The starting design is a 75-residue helical minibinder that rests its first two helices against a MalT-like TPR region domain-containing protein from Microbacteriaceae. All structures here are predicted, and every verdict on binding is computed from them rather than measured.

Target sequence: MTSNSLHDTPDLRTAQARLDELGTARSTAAVAERADLLRVLGRLDEALATAEESYRLAFFTGDREDVTAARLRRARVLQDKGSLDRALNEVKACSLAAHTEAWGELEASALYQLASVLVDLRRLEEARSTISELVKLRASQGAPPEQLTALDEALETIMRRMLTEPT

Starting design: MSEEERERRERRAELYLRAERQAKELAKRARRIRRRGGSPEEVEKLLERARELLGFLPPERFPRAMREVEAEARR

Predicted structure:
């Protein structure tokens, strides 16, 4: 089956099992993971509340990279809720911060999410350009073939979408 | 090279050829509109879309694609 979006396709049974295993754990890592699991499960109001808690915890722990990562996670919840303009602004801010600070893995994550939000906004040429930038970044990092193949699949998805949309 | 890798490369090649073909069709539409005195804004919109499609093509495999699309639009 060919995808027309850059959204994940989660295994819901596995996500629910992990959420149950995680329980009420309150560590910073647990709260962040809970937000992602709730998002994957489609419990978006709960995901947003949990992502806001994760952001607050990262802010008080003081690591700027952690704060930016939490901000990016929250932006993914906003994207899934359909708050696309806010998600776009947040992802752009995270991408710029990660680039400026040379947080290479976070920059790569932010660029992929940026392309995903742009696809949802139907800004397909910008999404293509963003994935092309990400390919260059991953190549400069020595990324393994699997990561480069995944980006090539993202380009294929965007191309397929452009070929099927009316002019 | 595995069977899956070959199939992926073939799918990609087919998409490239579709993009080139669609870009040329957009150029033909732009030409027709121009020739009958139609909207310059519509002509430019079609040509911009054609250029966006050509942006996916590897230039080493499609070295003349942009020139051909532009030439078609001017015919």
């Amino acid at each position: 089956m060919t995808s027309n979006s850059l959204h994940d396709t989660p295994d819901l049974r596995t996500a629910q099992a992990r959420l149950d295993e995680l329980g009420t754990a309150r560590s910073t890592a647990a709260v962040a993971e809970r937000a992602d699991l709730l998002r994957v499960l489609g419990r978006l109001d709960e995901a947003l509340a949990t992502a806001e808690e994760s952001y607050r915890l990262a802010f008080f722990t003081g690591d700027r990279e952690d704060v930016t990562a939490a901000r990016l996670r929250r932006a993914r919840v906003l994207q899934d809720k359909g708050s696309l303009d806010r998600a776009l602004n947040e992802v752009k801010a995270c991408s710029l911060a990660a680039h400026t600070e040379a947080w290479g893995e976070l920059e790569a994550s932010a660029l992929y999410q940026l392309a995903s939000v742009l696809v949802d906004l139907r800004r397909l040429e910008e999404a293509r350009s963003t994935i092309s930038e990400l390919v260059k970044l991953r190549a400069s990092q020595g990324a393994p073939p699997e990561q480069l193949t995944a980006l090539d699949e993202a380009l294929e998805t965007i191309m397929r979408r452009m070929l099927t949309e009316p002019t | 090279m595995s069977e899956e890798e070959r199939e992926r490369r073939e799918r990609r090649a087919e998409l490239y050829l579709r993009a080139e073909r669609q870009a040329k069709e957009l150029a033909k539409r732009a030409r027709r509109i121009r020739r009958r005195g139609g909207s310059p804004e519509e002509v430019e919109k079609l040509l911009e879309r054609a250029r966006e499609l050509l942006g996916f093509l590897p230039p080493e495999r499609f070295p003349r694609a942009m020139r051909e699309v532009e030439a078609e639009a001017r015919r």

Residues numbered up to 75 below belong to the binder, and those above 100 to the target. On helix 1, Arg11 forms a salt bridge with Asp152's acidic neighbor Glu156, and Arg12 pairs with both acids. Leu15 and Tyr16 lie against Met159, while Arg18 and Gln22 meet Leu163. On helix 2, Arg49 hydrogen-bonds to the target's backbone, and Leu53 and Phe56 cover a hydrophobic patch around Met162. Each variant is made from the best design so far, the incumbent, and compared with it.

## Variant 1

What follows from changing leucine 15 to phenylalanine?

The variant is predicted to bind far worse. Leu15 fits against Glu156, Met159 and Arg160, whereas Phe15 yields no reliable binding arrangement. The rigid ring may be too bulky for this site.

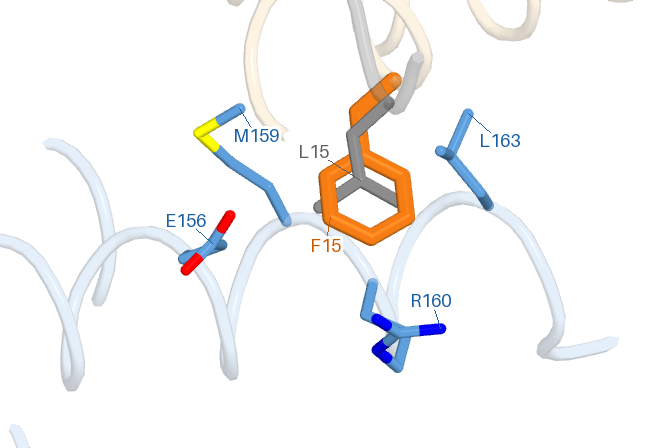
Leucine 15 to phenylalanine, with the old side chain gray, the new one orange, and target Glu156, Met159, Arg160 and Leu163 blue. Throughout, dashed lines are the polar contacts of just the one model drawn; the description keeps to bonds found in a majority of the models.

## Variant 2

Does lysine 45 to arginine, on helix 2, matter?

It is predicted to be neutral and is not kept. Lys45 grazes Thr167, and Arg45 holds no lasting contact. Arg29 gains a hydrogen bond to Thr167, without evident benefit.

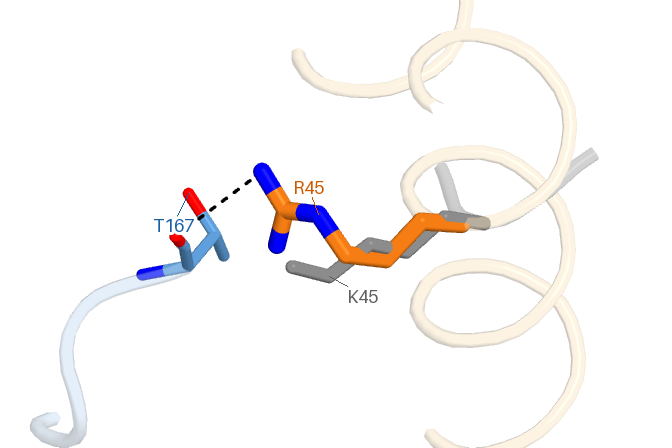
Lysine 45 to arginine, near target Thr167.

## Variant 3

How do arginine 18 to glutamine, alanine 19 to leucine and glutamate 52 to glutamine fare together?

Predicted binding is about unchanged, so the incumbent stays. Gln18 still meets Leu163, the larger Leu19 reaches Met159 and Leu163, and Arg12 adds contact with Met159. Position 52 loosens against Glu125, so gains and losses may cancel.

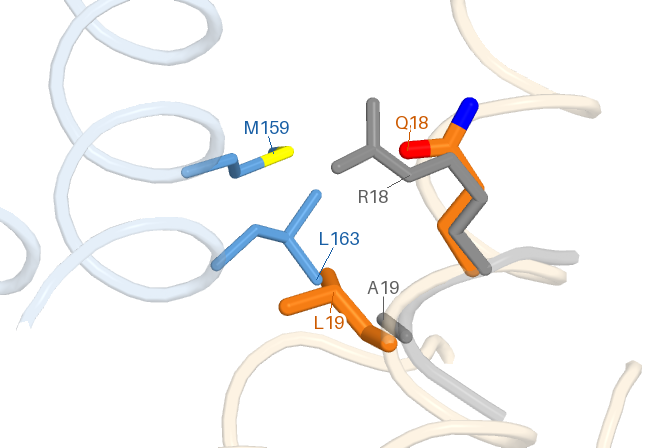
Alanine 19 to leucine and arginine 18 to glutamine, beside target Met159 and Leu163.

## Variant 4

What about arginine 8 to threonine, arginine 12 to histidine and glycine 55 to glutamate?

The set is predicted to be strongly deleterious, and the binder cannot be placed reliably. Arg8 and Gly55 only brush Thr149 and Arg128, respectively. Trading Arg12's salt bridges for a short, mostly uncharged histidine is a plausible cause, but is not isolated.

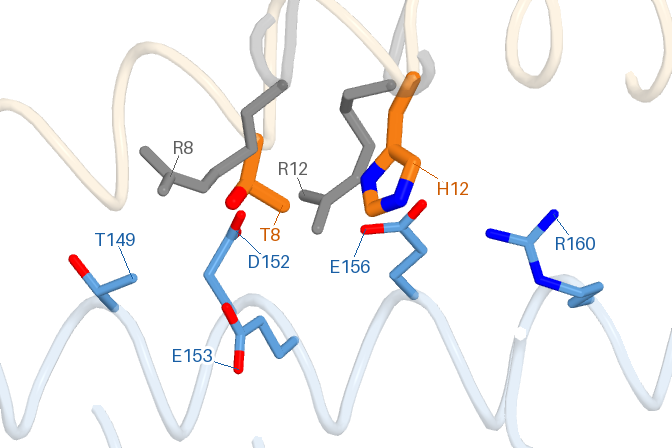
Arginine 12 to histidine and arginine 8 to threonine, overlaid on the earlier pose near target Thr149, Asp152 and Glu156.

## Variant 5

What does arginine 11 to asparagine do?

It is predicted to diminish binding, leaving the pose uncertain. Arg11 pairs with Glu156 despite the like charge of nearby Arg160. Short, neutral asparagine would remove both effects, suggesting that the attraction matters more in this design.

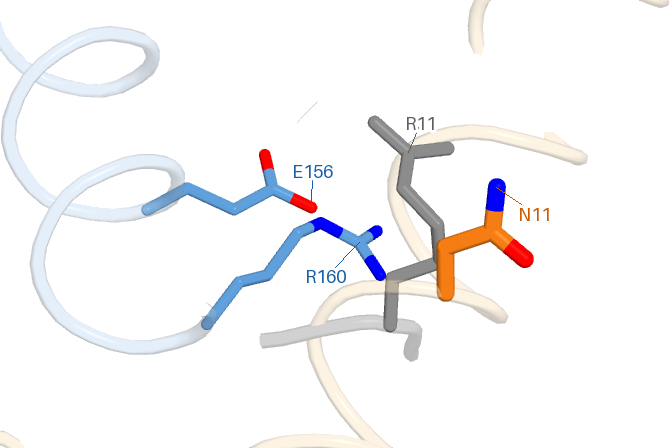
Arginine 11 to asparagine, near target Glu156 and Arg160.

## Variant 6

What comes of arginine 12 to lysine, glutamate 52 to glutamine and glycine 55 to alanine?

This variant is predicted to bind better and becomes the incumbent. Lys12 keeps the Asp152 salt bridge, although the backbone hydrogen bond goes, as do the bridges from positions 11 and 12 to Glu156. Gln52 touches Met162 as well as Glu125, Ala55 settles against Arg128, and Phe56 reaches Leu155.

Removing a negative charge beside Glu125 may help, as may alanine's preference for helices. No single mutation can take the credit.

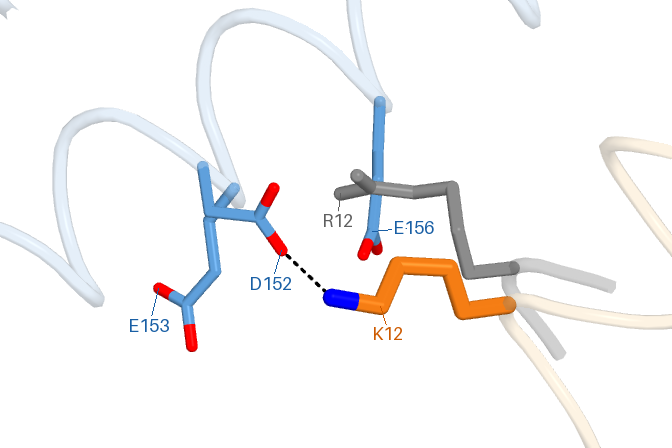
Arginine 12 to lysine, beside target Asp152, Glu153 and Glu156.

## Variant 7

How does the design respond to alanine 19 to phenylalanine, leucine 53 to serine and alanine 55 to tryptophan?

Predicted binding falls sharply, and no dependable complex emerges. Serine probably cannot cover Met162 and Leu163 as Leu53 does, while large rings may crowd Met159 and Arg128, where the alanines sit. Any of these could contribute.

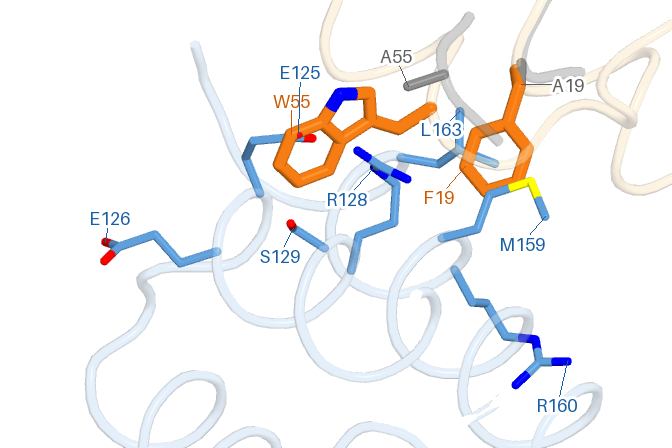
Alanine 55 to tryptophan and alanine 19 to phenylalanine, overlaid on the earlier pose near target Glu125, Arg128, Met159 and Leu163.

## Variant 8

What do arginine 18 to glutamine and alanine 19 to leucine do in this incumbent?

They are predicted to diminish binding greatly. Gln18 retains Leu163, Leu19 presses on Met159 and Leu163, and Arg11 regains its salt bridge. On helix 2, however, Gln52 loses Met162, Leu53 loses Leu163 and Phe56 loses Leu155. The pair is tolerated in variant 3, so its effect appears to depend on the surrounding sequence.

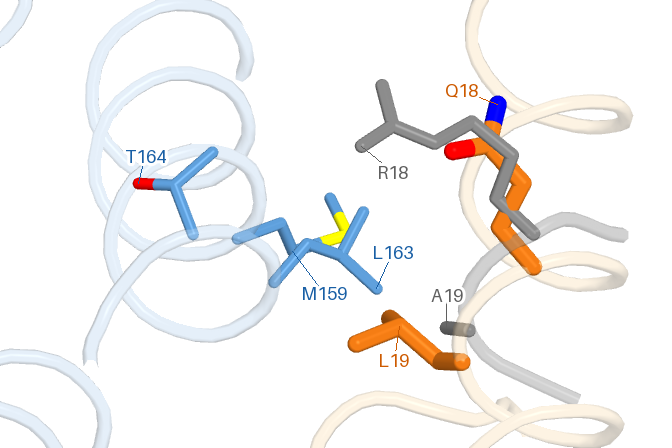
Alanine 19 to leucine and arginine 18 to glutamine, near target Met159, Leu163 and Thr164.

## Variant 9

And alanine 19 to leucine alone?

This too is predicted to bind far worse. Leu19 turns alanine's light touch on Met159 and Leu163 into fuller contact, but Leu46, Gln52 and Leu53 lose Thr167, Met162 and Leu163, respectively. In this background, extra bulk on helix 1 seems to displace helix 2.

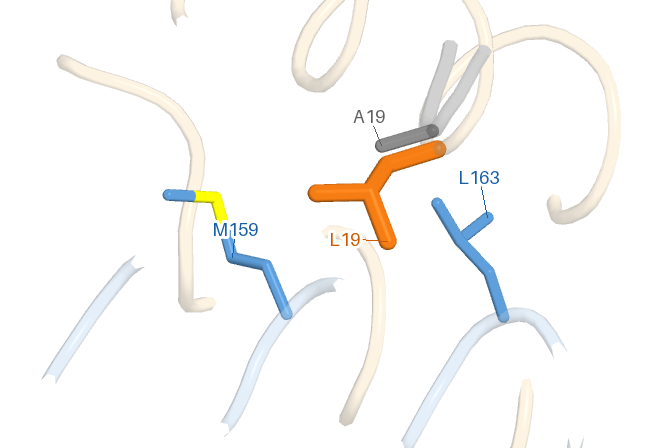
Alanine 19 to leucine, beside target Met159 and Leu163.

## Variant 10

What is the effect of arginine 8 to lysine?

The mutation is predicted to be deleterious. Arg8 skims Thr149, Glu153 and Glu156, whereas Lys8 forms a salt bridge with Glu153. Arg49 gains a bridge to Glu125, and Gln52 trades its Met162 contact for a hydrogen bond to Arg128. These contacts do not readily explain the decline.

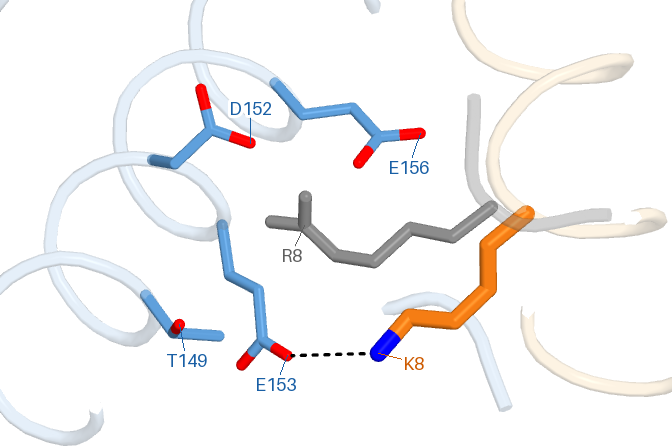
Arginine 8 to lysine, near target Thr149, Asp152, Glu153 and Glu156.

## Variant 11

Does leucine 17 to arginine, on helix 1, matter?

It is predicted to boost binding and is carried forward. Neither side chain has a persistent target contact, so the interface offers no explanation. Arginine may suit the binder's own surface better, or complement the target's overall negative charge.

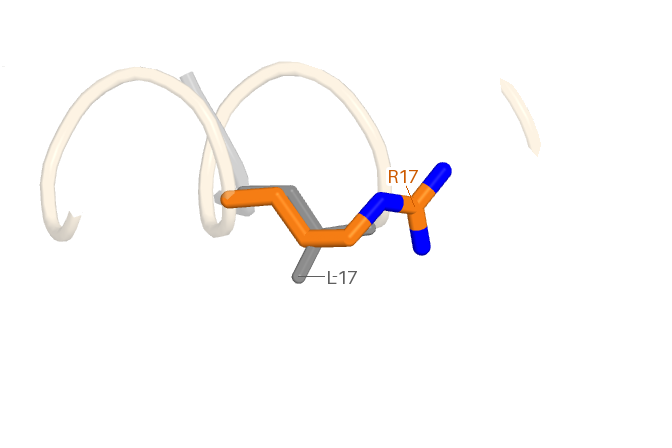
Leucine 17 to arginine, with no target residue near enough to draw.

## Variant 12

What follows from leucine 15 to glutamate?

Much worse binding is predicted, with no trustworthy pose. Glutamate would put a negative charge beside Glu156 and remove hydrophobic cover from Met159, costs that nearby Arg160 apparently cannot offset.

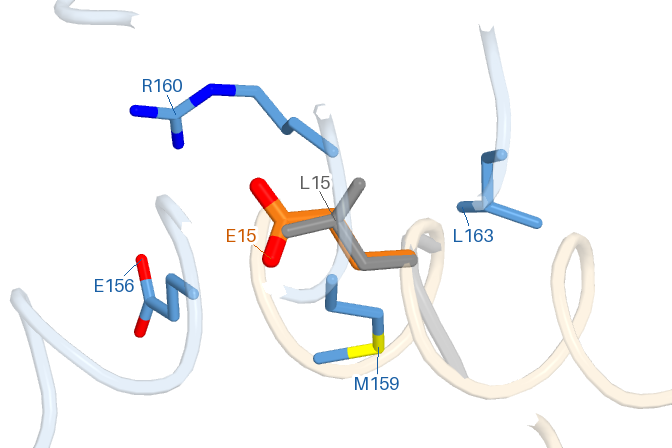
Leucine 15 to glutamate, overlaid on the earlier pose near target Glu156, Met159, Arg160 and Leu163.

## Variant 13

How do arginine 8 to tyrosine and leucine 53 to tyrosine fare?

The pair is predicted to be strongly deleterious. In the current incumbent, Arg8 forms salt bridges with Asp152 and Glu153; Tyr8 offers just a hydrogen bond to Asp152. Tyr53 keeps leucine's contacts and hydrogen-bonds to Met162's backbone, but Gln22 loses its bond to Leu163's backbone, and Lys12 and Arg49 lose some packing. Lost charge, added bulk or both may be responsible.

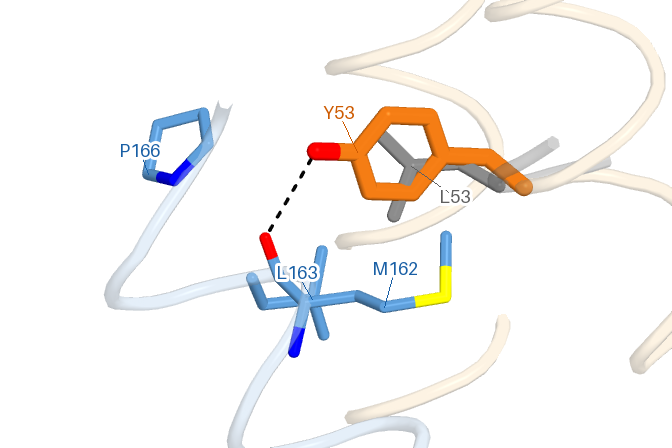
Leucine 53 to tyrosine, beside target Met162, Leu163 and Pro166.

## Variant 14

What about arginine 11 to leucine, leucine 15 to lysine and phenylalanine 56 to methionine?

Together they are predicted to diminish binding severely, and the binder's placement becomes uncertain. Arg11 has no stable contact in this incumbent, but Leu15 and Phe56 both cover Met159. Charging one and removing the other's ring probably disrupts the hydrophobic center, though their effects cannot be separated.

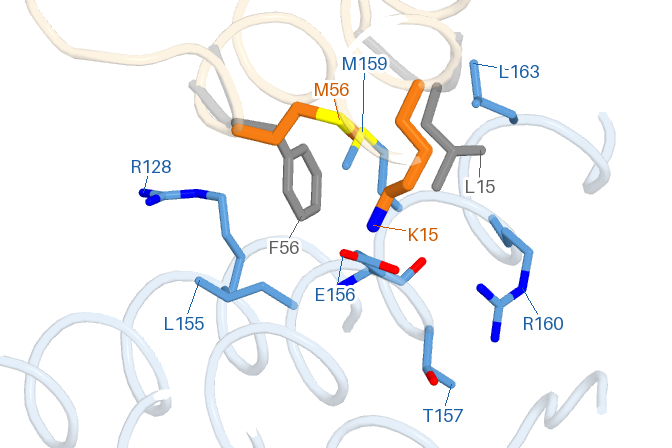
Phenylalanine 56 to methionine and leucine 15 to lysine, overlaid on the earlier pose near target Arg128, Leu155, Glu156, Met159 and Arg160.

## Variant 15

What comes of arginine 18 to glutamine with proline 63 to glutamate?

The combination is predicted to be beneficial, and both mutations join the incumbent. Gln18 preserves contact with Leu163, while position 63, on helix 3, engages the target neither before nor after. Lys12 and Arg49 actually lose packing, so contacts do not account for the gain. Replacing proline may steady helix 3, but that mutation is not tested alone.

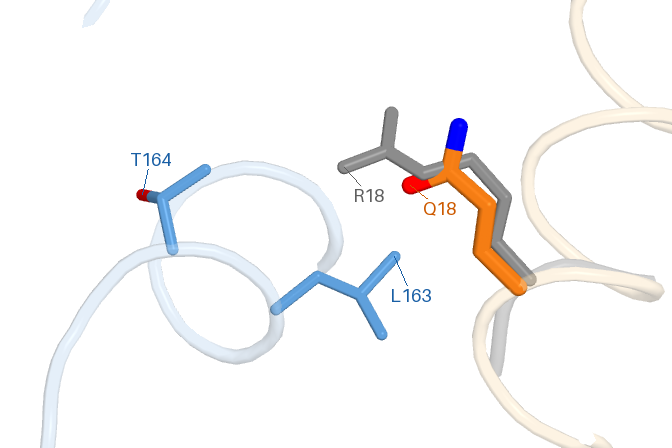
Arginine 18 to glutamine, beside target Leu163 and Thr164.

## Variant 16

How does leucine 15 to phenylalanine fare alongside leucine 57 to alanine?

The variant is predicted to bind far worse and finds no convincing pose. Leu57, in a loop, only grazes Met159. Trimming it does not rescue Phe15, which presumably fits leucine's site as poorly as in variant 1.

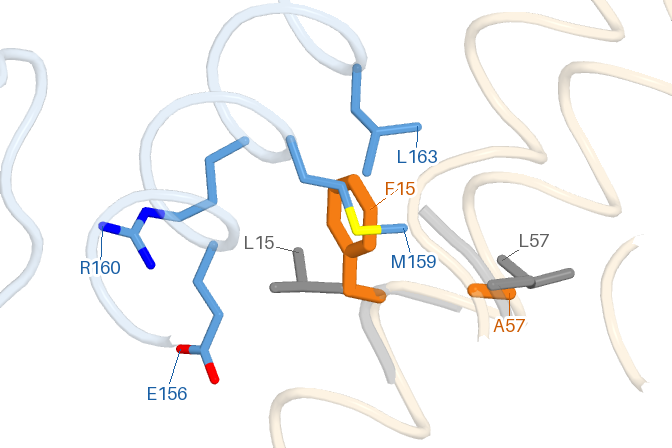
Leucine 15 to phenylalanine and leucine 57 to alanine, overlaid on the earlier pose near target Glu156, Met159, Arg160 and Leu163.

## Variant 17

What does phenylalanine 56 to valine do?

It is predicted to diminish binding greatly. Phe56 spans Arg128, Leu155, Ile158, Met159 and Met162, whereas valine reaches only Met159. Tyr16 also loses Met159 and Ala55 loses Arg128, although Arg49 gains a hydrogen bond to Thr167. This site seems to need size as well as hydrophobicity.

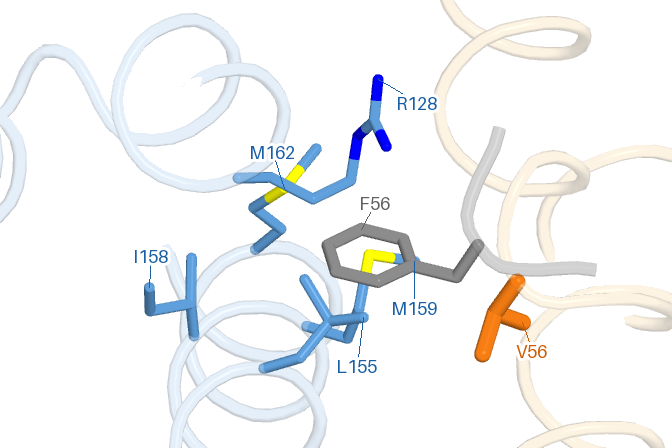
Phenylalanine 56 to valine, among target Arg128, Leu155, Ile158, Met159 and Met162.

## Variant 18

What results from arginine 49 to leucine, alanine 55 to arginine and phenylalanine 56 to aspartate?

The set is predicted to be highly deleterious, with no reliable complex. Leucine's side chain cannot reproduce Arg49's hydrogen bond to Met162's backbone, Arg55 would face the like-charged Arg128, and Asp56 would bring charge into a largely hydrophobic site. Each is a plausible cost.

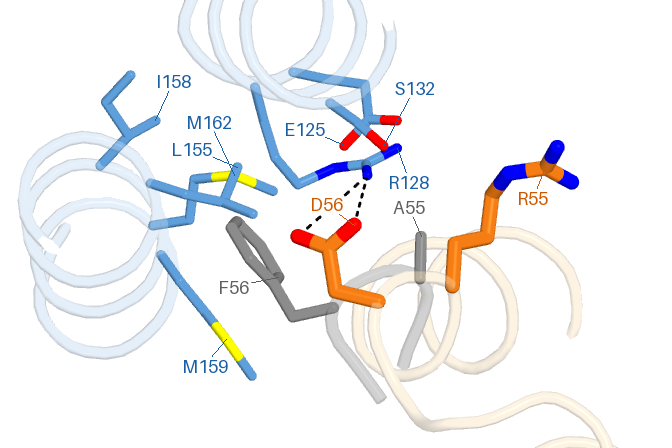
Phenylalanine 56 to aspartate and alanine 55 to arginine, near target Glu125, Arg128, Leu155, Met159 and Met162.

## What the predictions favor

Variant 15 is the overall best and is predicted to bind far better than the start, with a confidently modelled interface. It carries Lys12, Arg17, Gln18, Gln52, Ala55 and Glu63.

Final design: MSEEERERRERKAELYRQAERQAKELAKRARRIRRRGGSPEEVEKLLERARQLLAFLPPERFERAMREVEAEARR

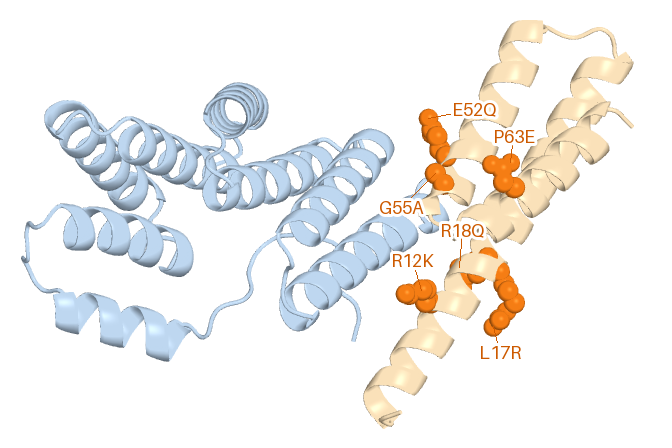
The final complex, with the target pale blue, the binder pale orange and the side chains that differ from the start as orange spheres.

The predictions favor closely fitted hydrophobic cover over the target's Leu155 to Leu163 stretch: leucine at binder position 15 and a large aromatic ring at 56, supported by Tyr16 and Leu53. Around that center, the best design has positive side chains at 11 and 12 facing Glu156 and Asp152, and hydrogen-bond donors at 22 and 49 reaching the target's backbone. Neutral Gln52 and small Ala55 are favored as a group with Lys12. Away from the interface, Arg17 is favored on its own, and Glu63 in company with Gln18.

They disfavor phenylalanine or a charge at 15, a small side chain at 56, and added bulk at 19 once Lys12, Gln52 and Ala55 are in place. A new contact alone is a poor reason to keep a mutation, especially when it comes at the expense of helix 2's packing against the target.